# Nanobody mutants against a LysR substrate binding domain

The target is a LysR substrate binding domain-containing protein from Streptosporangiaceae.

Target sequence: MPYAIAILAELSARHPAITVEIRSMNFVEQTYVLHRREVDAAFLRPPLPPGVRSLHLATGPRVACLPADDPLVARAPLTLAQLSDHVVVDVPIPELREWWDYWTVNPRPDGRPVRYGPMAGDMDALLSAVARGQAIAFLPAEARYDYTRRGVSYVDVTDLPLSTSALAWLTDHDHPPVTALIQAARAVLQRN

Starting nanobody, numbered sequentially along the chain: QVQLVESGGGLVQAGGTLKLSCAASGSISSAEFMAWYRQAPGKQRELVASIISGGETHYADSVKGRFTISKDNAENTLYLRMNSLKPEDTAVYYCKALYLERRRLENYWGQGTQVTVSS

Modelled complex:
């Protein structure tokens, strides 16, 4: 997640009395952690759930995540058309449908639906399905550095839309620690 | 608990070079973020340079091109090489390390080392 560590370091420098706890979350949890007040803020990738405010952090490319032995790996960079018949990892709940259709580009530019296959609720399950040759996935480009996995290759796709990352918090939940975090984030963004 | 001890400060003429060191009592390879901050008299503490665990660095605009941050994981030491020093660089320089321990971010500061740049 772009800038996340730098933002937390800035917060701790400005406000040493604020205790920060980090909670990793799966795909399903991101749909509810803010609304259930289980976290004060989250680093998320749009489309965001309703009822949240956000601060844009970065815009960047997406990449395809393929089985390492897929013949198309050697032909990168690819187009979406070259991937039109591949089975794509799906998500396990309907609350993720809009978010996941955005990331997979469903429907494709030619109007064809994505062919969804095995479901994954987290990155480990997603990468396992890809490594076993059961499906492909589409991820932020930084995943090739953050999520290495034996049996998985990341390839550029020339016609994938850009994606964004954001700091998000619940509307009307900007109490002092959240306000301090937002100010730290703005300071980091202004320096970059 | 990690202790950070800065050294290498001192008096130097404008245009000169200094190398600051920050010795850590624990492993710096596990630190999420390490940085140098500075505070001049009457001013707020400001970020000078930082490095994250993946090696990406950042510099304040006022020092970019003149200062270099680096770390030596084997020696548990963070460095700041300061070239082309200016009187405006006069400050107390502080080392900082940020660790993630059992879902909590732990922040450690050194005591600081004085850098004075004469015209």
């Amino acid at each position: 997640m772009p800038y996340a560590i730098a933002i937390l370091a800035e917060l701790s420098a400005r406000h040493p009395a604020i205790t920060v706890e980090i909670r990793s979350m799966n795909f399903v949890e991101q749909t509810y952690v803010l609304h259930r007040r289980e976290v004060d803020a989250a680093f998320l990738r749009p489309p965001l759930p309703p009822g949240v405010r956000s601060l844009h952090l970065a815009t960047g490319p997406r990449v395809a995540c393929l089985p390492a032995d897929d013949p198309l790996v050697a032909r990168a960079p690819l187009t979406l058309a070259q991937l039109s018949d591949h089975v794509v990892v799906d998500v396990p709940i309907p609350e993720l449908r809009e978010w996941w259709d955005y990331w997979t580009v469903n429907p494709r530019p030619d109007g064809r639906p994505v062919r969804y296959g095995p479901m994954a609720g987290d990155m480990d399950a997603l990468l396992s399905a890809v490594a076993r040759g059961q499906a492909i996935a589409f991820l932020p480009a930084e995943a090739r550095y953050d999520y290495t996995r034996r049996g998985v290759s990341y390839v550029d796709v020339t016609d994938l839309p850009l994606s964004t990352s954001a700091l998000a918090w619940l509307t009307d939940h900007d109490h002092p620690p959240v306000t301090a975090l937002i100010q730290a984030a703005r300071a980091v963004l202004q320096r970059n | 608990q990690v202790q950070l001890v800065e050294s290498g400060g001192g008096l130097v003429q404008a245009g000169g070079t200094l190398k600051l060191s920050c010795a850590a009592s624990g492993s710096i390879s596990s630190a999420e973020f390490m940085a140098w901050y500075r505070q001049a008299p009457g001013k707020q503490r400001e970020l000078v340079a930082s490095i994250i665990s993946g090696g990406e660095t950042h510099y304040a605009d006022s020092v970019k091109g003149r200062f270099t941050i680096s770390k030596d994981n084997a020696e548990n030491t963070l460095y700041l090489r300061m070239n082309s020093l200016k009187p405006e660089d006069t400050a107390v320089y502080y080392c900082k390390a940020l660790y993630l321990e059992r879902r909590r971010l732990e922040n450690y500061w050194g005591q600081g080392t004085q850098v004075t740049v004469s015209s």

All structures and binding effects described here are predicted by computation, not measured in a laboratory.

## 1. R104T

Q: Is the R104T mutant predicted to bind the target more strongly than the starting design?

A: No, it is predicted to bind far more weakly. The binder's R104, in CDR3, rests against target loop residue T19. Threonine is shorter and uncharged, and may cover that spot poorly, but the mutant has no reliable modelled placement to confirm this. The starting design remains the current lead.

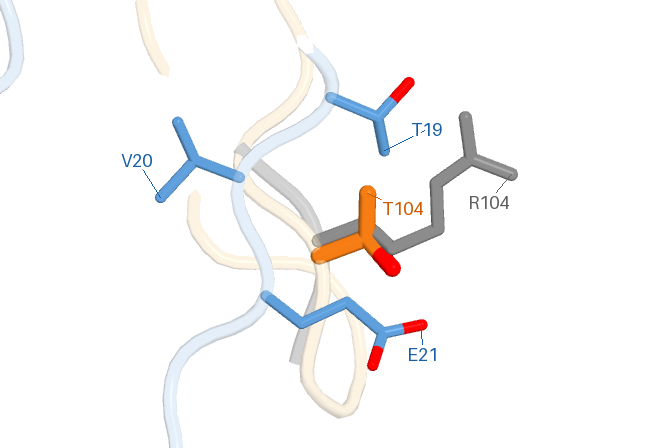
R104T beside target T19, V20 and E21, with the old side chain gray, the new one orange and target residues blue. These views use one predicted model apiece and draw its polar contacts as dashes; the text follows the consensus of the predictions, so the two can differ.

## 2. L105I/N107S

Q: Would you estimate that L105I/N107S improves, impairs or maintains binding?

A: It is predicted to impair binding severely. In CDR3, L105 nestles among target L8, V20 and I22, while N107 hydrogen-bonds to target S12. Isoleucine branches closer to the backbone and serine has less reach, so either could spoil the fit. The mutant cannot be placed with confidence.

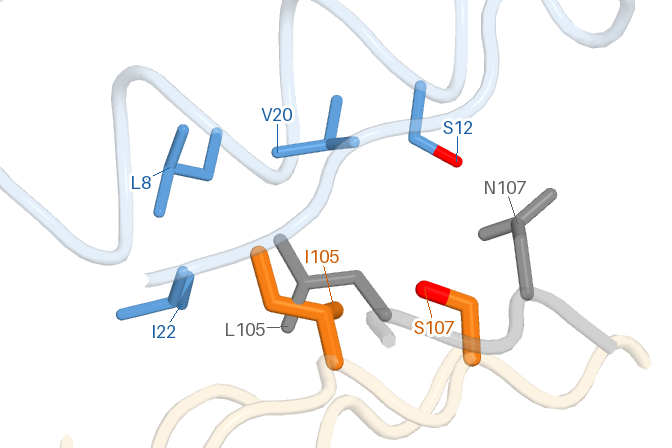
L105I/N107S with target L8, S12, V20 and I22.

## 3. F33M/R103F

Q: Is F33M/R103F best classified as affinity-enhancing, affinity-reducing or neutral?

A: Strongly affinity-reducing, by prediction. F33 in CDR1 lies against target helix residues I5 and A9, and R103 in CDR3 forms a backbone-to-backbone hydrogen bond with target I22. The mutations remove a ring from one site and a charge from the other. No dependable complex emerges, and their effects cannot be separated.

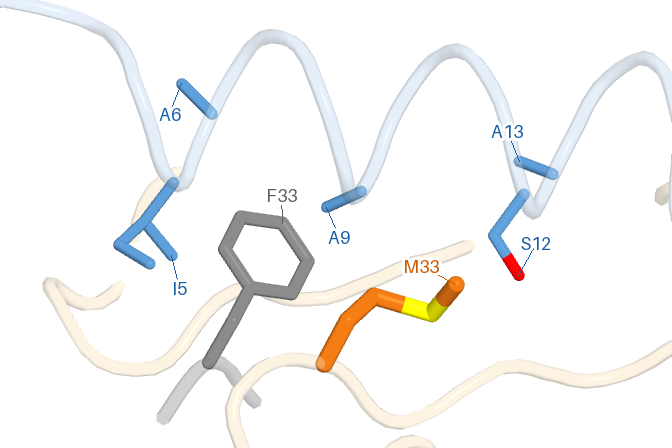
F33M near target I5, A9 and A13.

## 4. R103L

Q: Can I order R103L without worrying about losing binding?

A: No, predicted binding drops steeply, and the binder's position becomes uncertain. Leucine could in principle keep the backbone bond to target I22, so that contact does not explain the loss. Arginine's charge or length may matter.

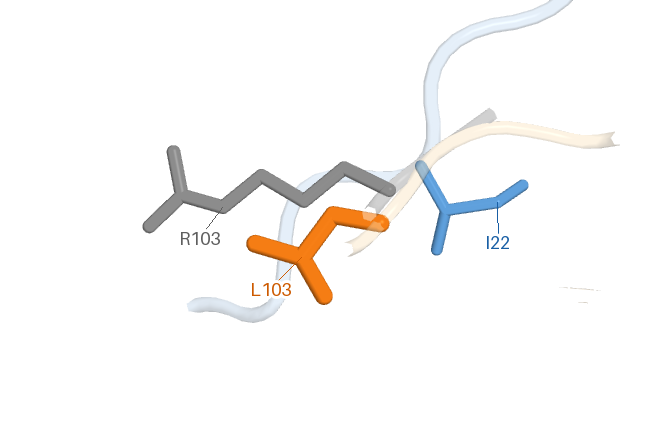
R103L next to target I22.

## 5. R104Y

Q: Is the R104Y mutant predicted to bind more strongly than the current lead?

A: No, it is predicted to bind more weakly, though the drop is smaller than with threonine. A broad, rigid ring may fit awkwardly where arginine meets target T19. This is only an inference, since the new contacts are unresolved.

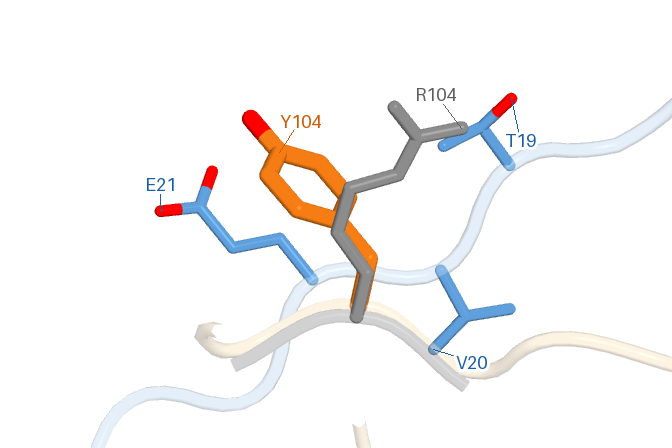
R104Y beside target T19, V20 and E21.

## 6. R103V

Q: Does R103V seem likely to improve, impair or maintain binding?

A: It is expected to impair binding greatly. As with leucine, a hydrophobic side chain replaces arginine beside target I22, and no trustworthy arrangement results. Two differently shaped replacements now suggest that the positive charge is useful.

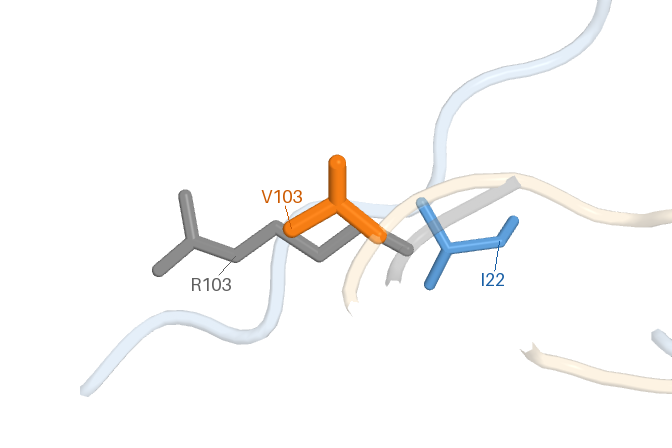
R103V next to target I22.

## 7. R104I/N107Q

Q: How would you classify R104I/N107Q: affinity-enhancing, affinity-reducing or neutral?

A: Affinity-enhancing, by prediction. The binder's I104 keeps the contact with target T19 and also meets E21, plausibly covering the nonpolar parts of both. Q107, one carbon longer than asparagine, keeps the contacts with target S12 and adds a hydrogen bond to its backbone. The binder's unchanged R103 also gains a salt bridge to target E21. Neither mutation can take sole credit, and both carry forward in the new current lead.

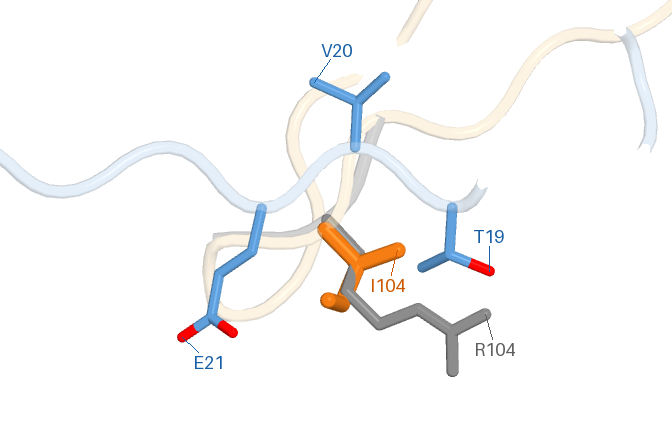
R104I beside target T19, V20 and E21.

## 8. E101R/Q107N

Q: Could I order E101R/Q107N without risking binding?

A: No, predicted binding falls far below the current lead's. Returning to asparagine leaves a hydrogen bond to target S12 but gives up the bond to its backbone and the close packing. CDR3 position 101 has no lasting target contact before or after, although its charge reversal could contribute to the loss.

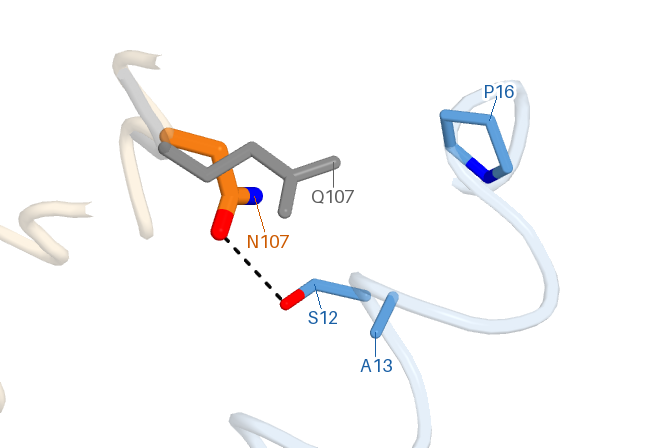
Q107N near target S12, A13 and P16.

## 9. L100F/R103H

Q: Is the L100F/R103H mutant predicted to bind the target more strongly?

A: No, it is predicted to bind much more weakly, with no settled placement. L100 in CDR3 leans on target I22, where phenylalanine may be too bulky. The binder's R103 pairs with target E21, despite the like-charged target R23 nearby, and a short, mostly neutral histidine would struggle to replace it. Either mutation could be responsible.

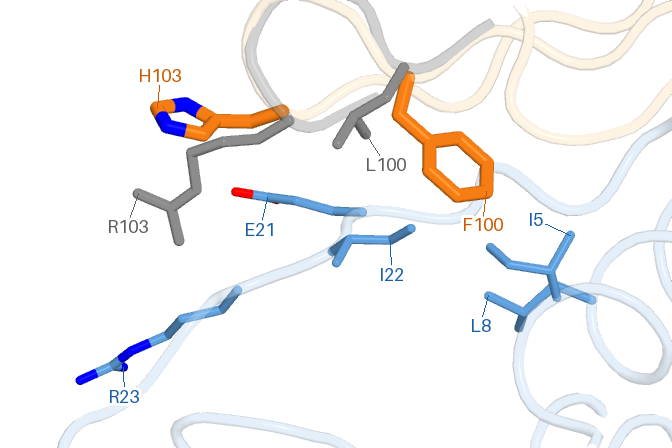
L100F/R103H overlaid on the current lead's pose, with target I5, L8, E21, I22 and R23.

## 10. I104E

Q: Would you estimate that I104E improves, impairs or maintains binding?

A: It is predicted to impair binding sharply. The mutation puts a negative charge where isoleucine touches target T19 and the acidic E21. Repulsion and lost hydrophobic contact are plausible causes, though the modelled complex is too uncertain to show them.

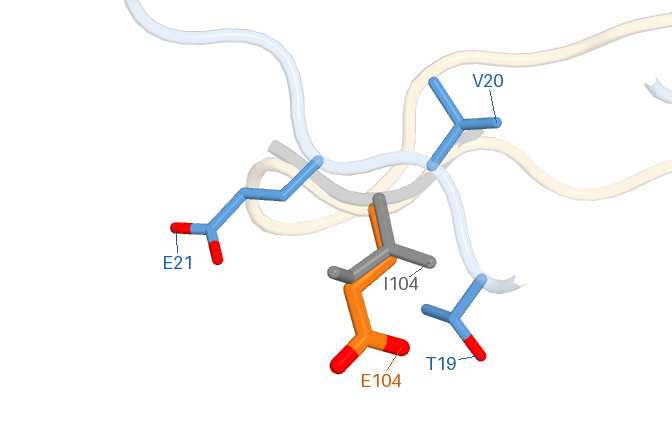
I104E overlaid on the current lead's pose, with target T19, V20 and E21.

## 11. L105S

Q: Is L105S affinity-enhancing, affinity-reducing or neutral?

A: Strongly affinity-reducing, by prediction, and the binder finds no reliable position. Leucine fills a hydrophobic patch formed by target L8, V20 and I22, while its backbone bonds to that of V20. Small, polar serine probably leaves the patch unfilled.

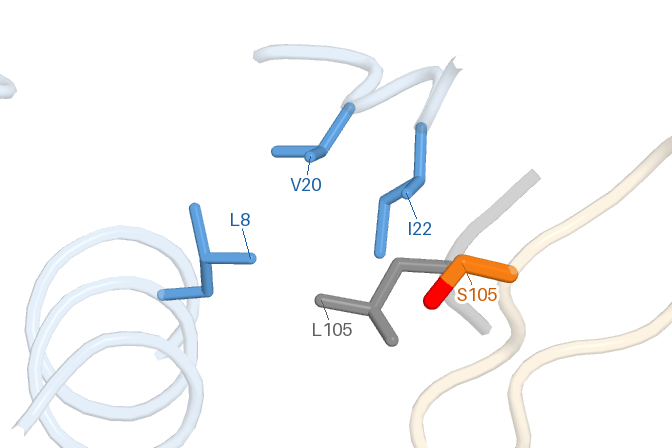
L105S overlaid on the current lead's pose, with target L8, V20 and I22.

## 12. G54S

Q: Can I order G54S without worrying about losing binding?

A: Yes, as far as the prediction goes, binding should hold about steady. This CDR2 position makes no persistent target contact as glycine or serine, which probably explains the tolerance. The mutation is not carried forward.

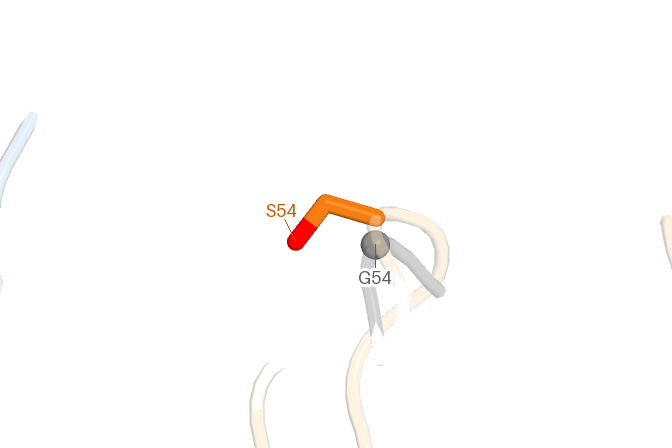
G54S, with no target residue close enough to be drawn.

## 13. R103Q/I104F

Q: Is the R103Q/I104F mutant predicted to bind more strongly than the current lead?

A: No, it is predicted to bind far more weakly. Glutamine cannot form a salt bridge with target E21, and phenylalanine brings a large ring to the spot by target T19. Both resemble earlier unfavorable changes, but the unresolved complex singles out neither.

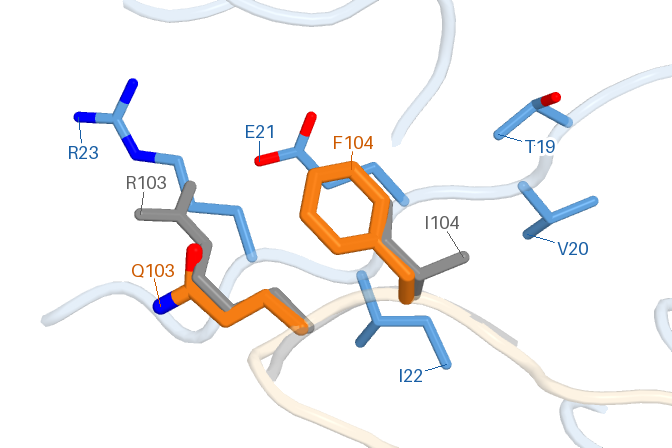
R103Q/I104F overlaid on the current lead's pose, with target T19 through R23.

## 14. R103M/I104L

Q: Does R103M/I104L seem likely to improve, impair or maintain binding?

A: It is expected to impair binding severely, and no convincing placement is found. Methionine keeps much of arginine's length but lacks the charge that pairs with target E21. Leucine changes the branching against target T19 and E21. Because position 103 changes too, this says little about leucine alone.

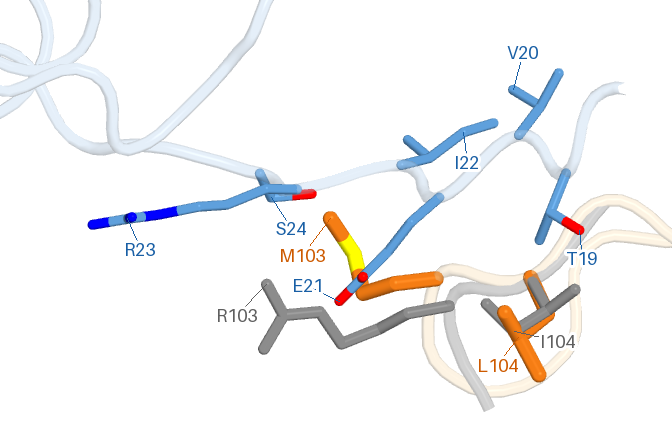
R103M/I104L overlaid on the current lead's pose, with target T19 through S24.

## 15. K96R/R103K

Q: How would you classify K96R/R103K: affinity-enhancing, affinity-reducing or neutral?

A: Neutral, by prediction. In CDR3, R96 keeps lysine's hydrogen bonds to target S12 and the backbone of A9, and adds packing against A9 and A13. K103 keeps the backbone bond to target I22 but no longer pairs with E21 or sits close to R23. The binder's Y37 loses contact with target A13, and its Q107 loses a hydrogen bond to S12. Gains and losses may cancel, and keeping both positive charges may help. The current lead stays.

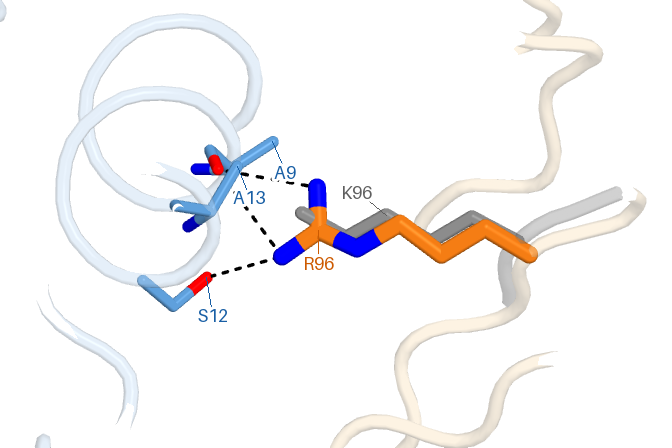
K96R near target A9, S12 and A13.

## 16. L100I

Q: Could I order L100I without risking binding?

A: Yes, going by the prediction, binding should improve. Isoleucine touches target I22 just as leucine does, while the binder's framework Y37 loses contact with target A13. These contacts do not explain the gain, though the different branching may fit better or steady CDR3. This mutant becomes the current lead.

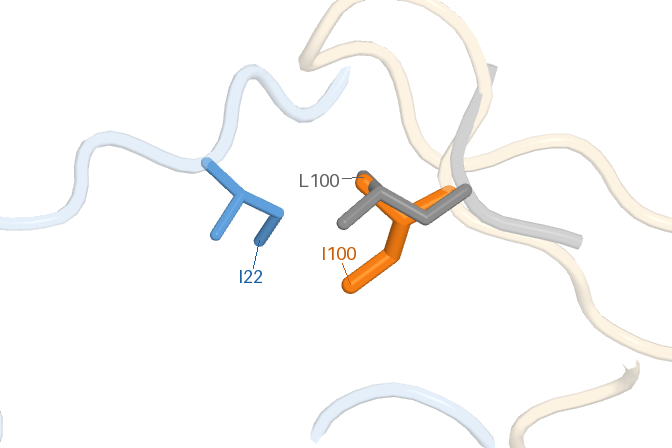
L100I next to target I22.

## What the predictions favor

The best design overall is L100I/R104I/N107Q, with a confidently modelled interface and predicted binding far better than the starting design's.

Final sequence: QVQLVESGGGLVQAGGTLKLSCAASGSISSAEFMAWYRQAPGKQRELVASIISGGETHYADSVKGRFTISKDNAENTLYLRMNSLKPEDTAVYYCKALYIERRILEQYWGQGTQVTVSS

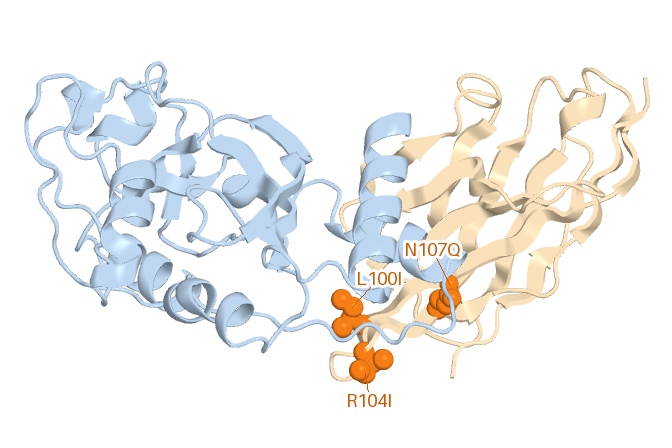
The final complex, with the target pale blue, the binder pale orange and the side chains at the L100I, R104I and N107Q sites as orange spheres.

Along the target's loop, the predictions favor CDR3 backbone bonds from R103 to target I22 and from L105 to target V20, supported by aliphatic side chains. I100 meets target I22, I104 covers T19 and E21, and L105 sits against L8 and V20. Position 103 appears to need a positive charge, although its salt bridge to target E21 does not persist in the final model.

Along the target's helix, the predictions favor long polar side chains, with K96 and Q107 hydrogen-bonding to target S12. The binder's E32, F33, L98 and W109 cover target I5, A9 and A13, and its H58 bonds to target N192. Most of these supporting residues are untested by mutation.

The predictions argue against uncharged residues at binder position 103, threonine, glutamate or tyrosine at 104, and serine at 105. A ring at 100 or 104 and a shorter side chain at 107 also look risky, though much of that evidence comes from paired mutations.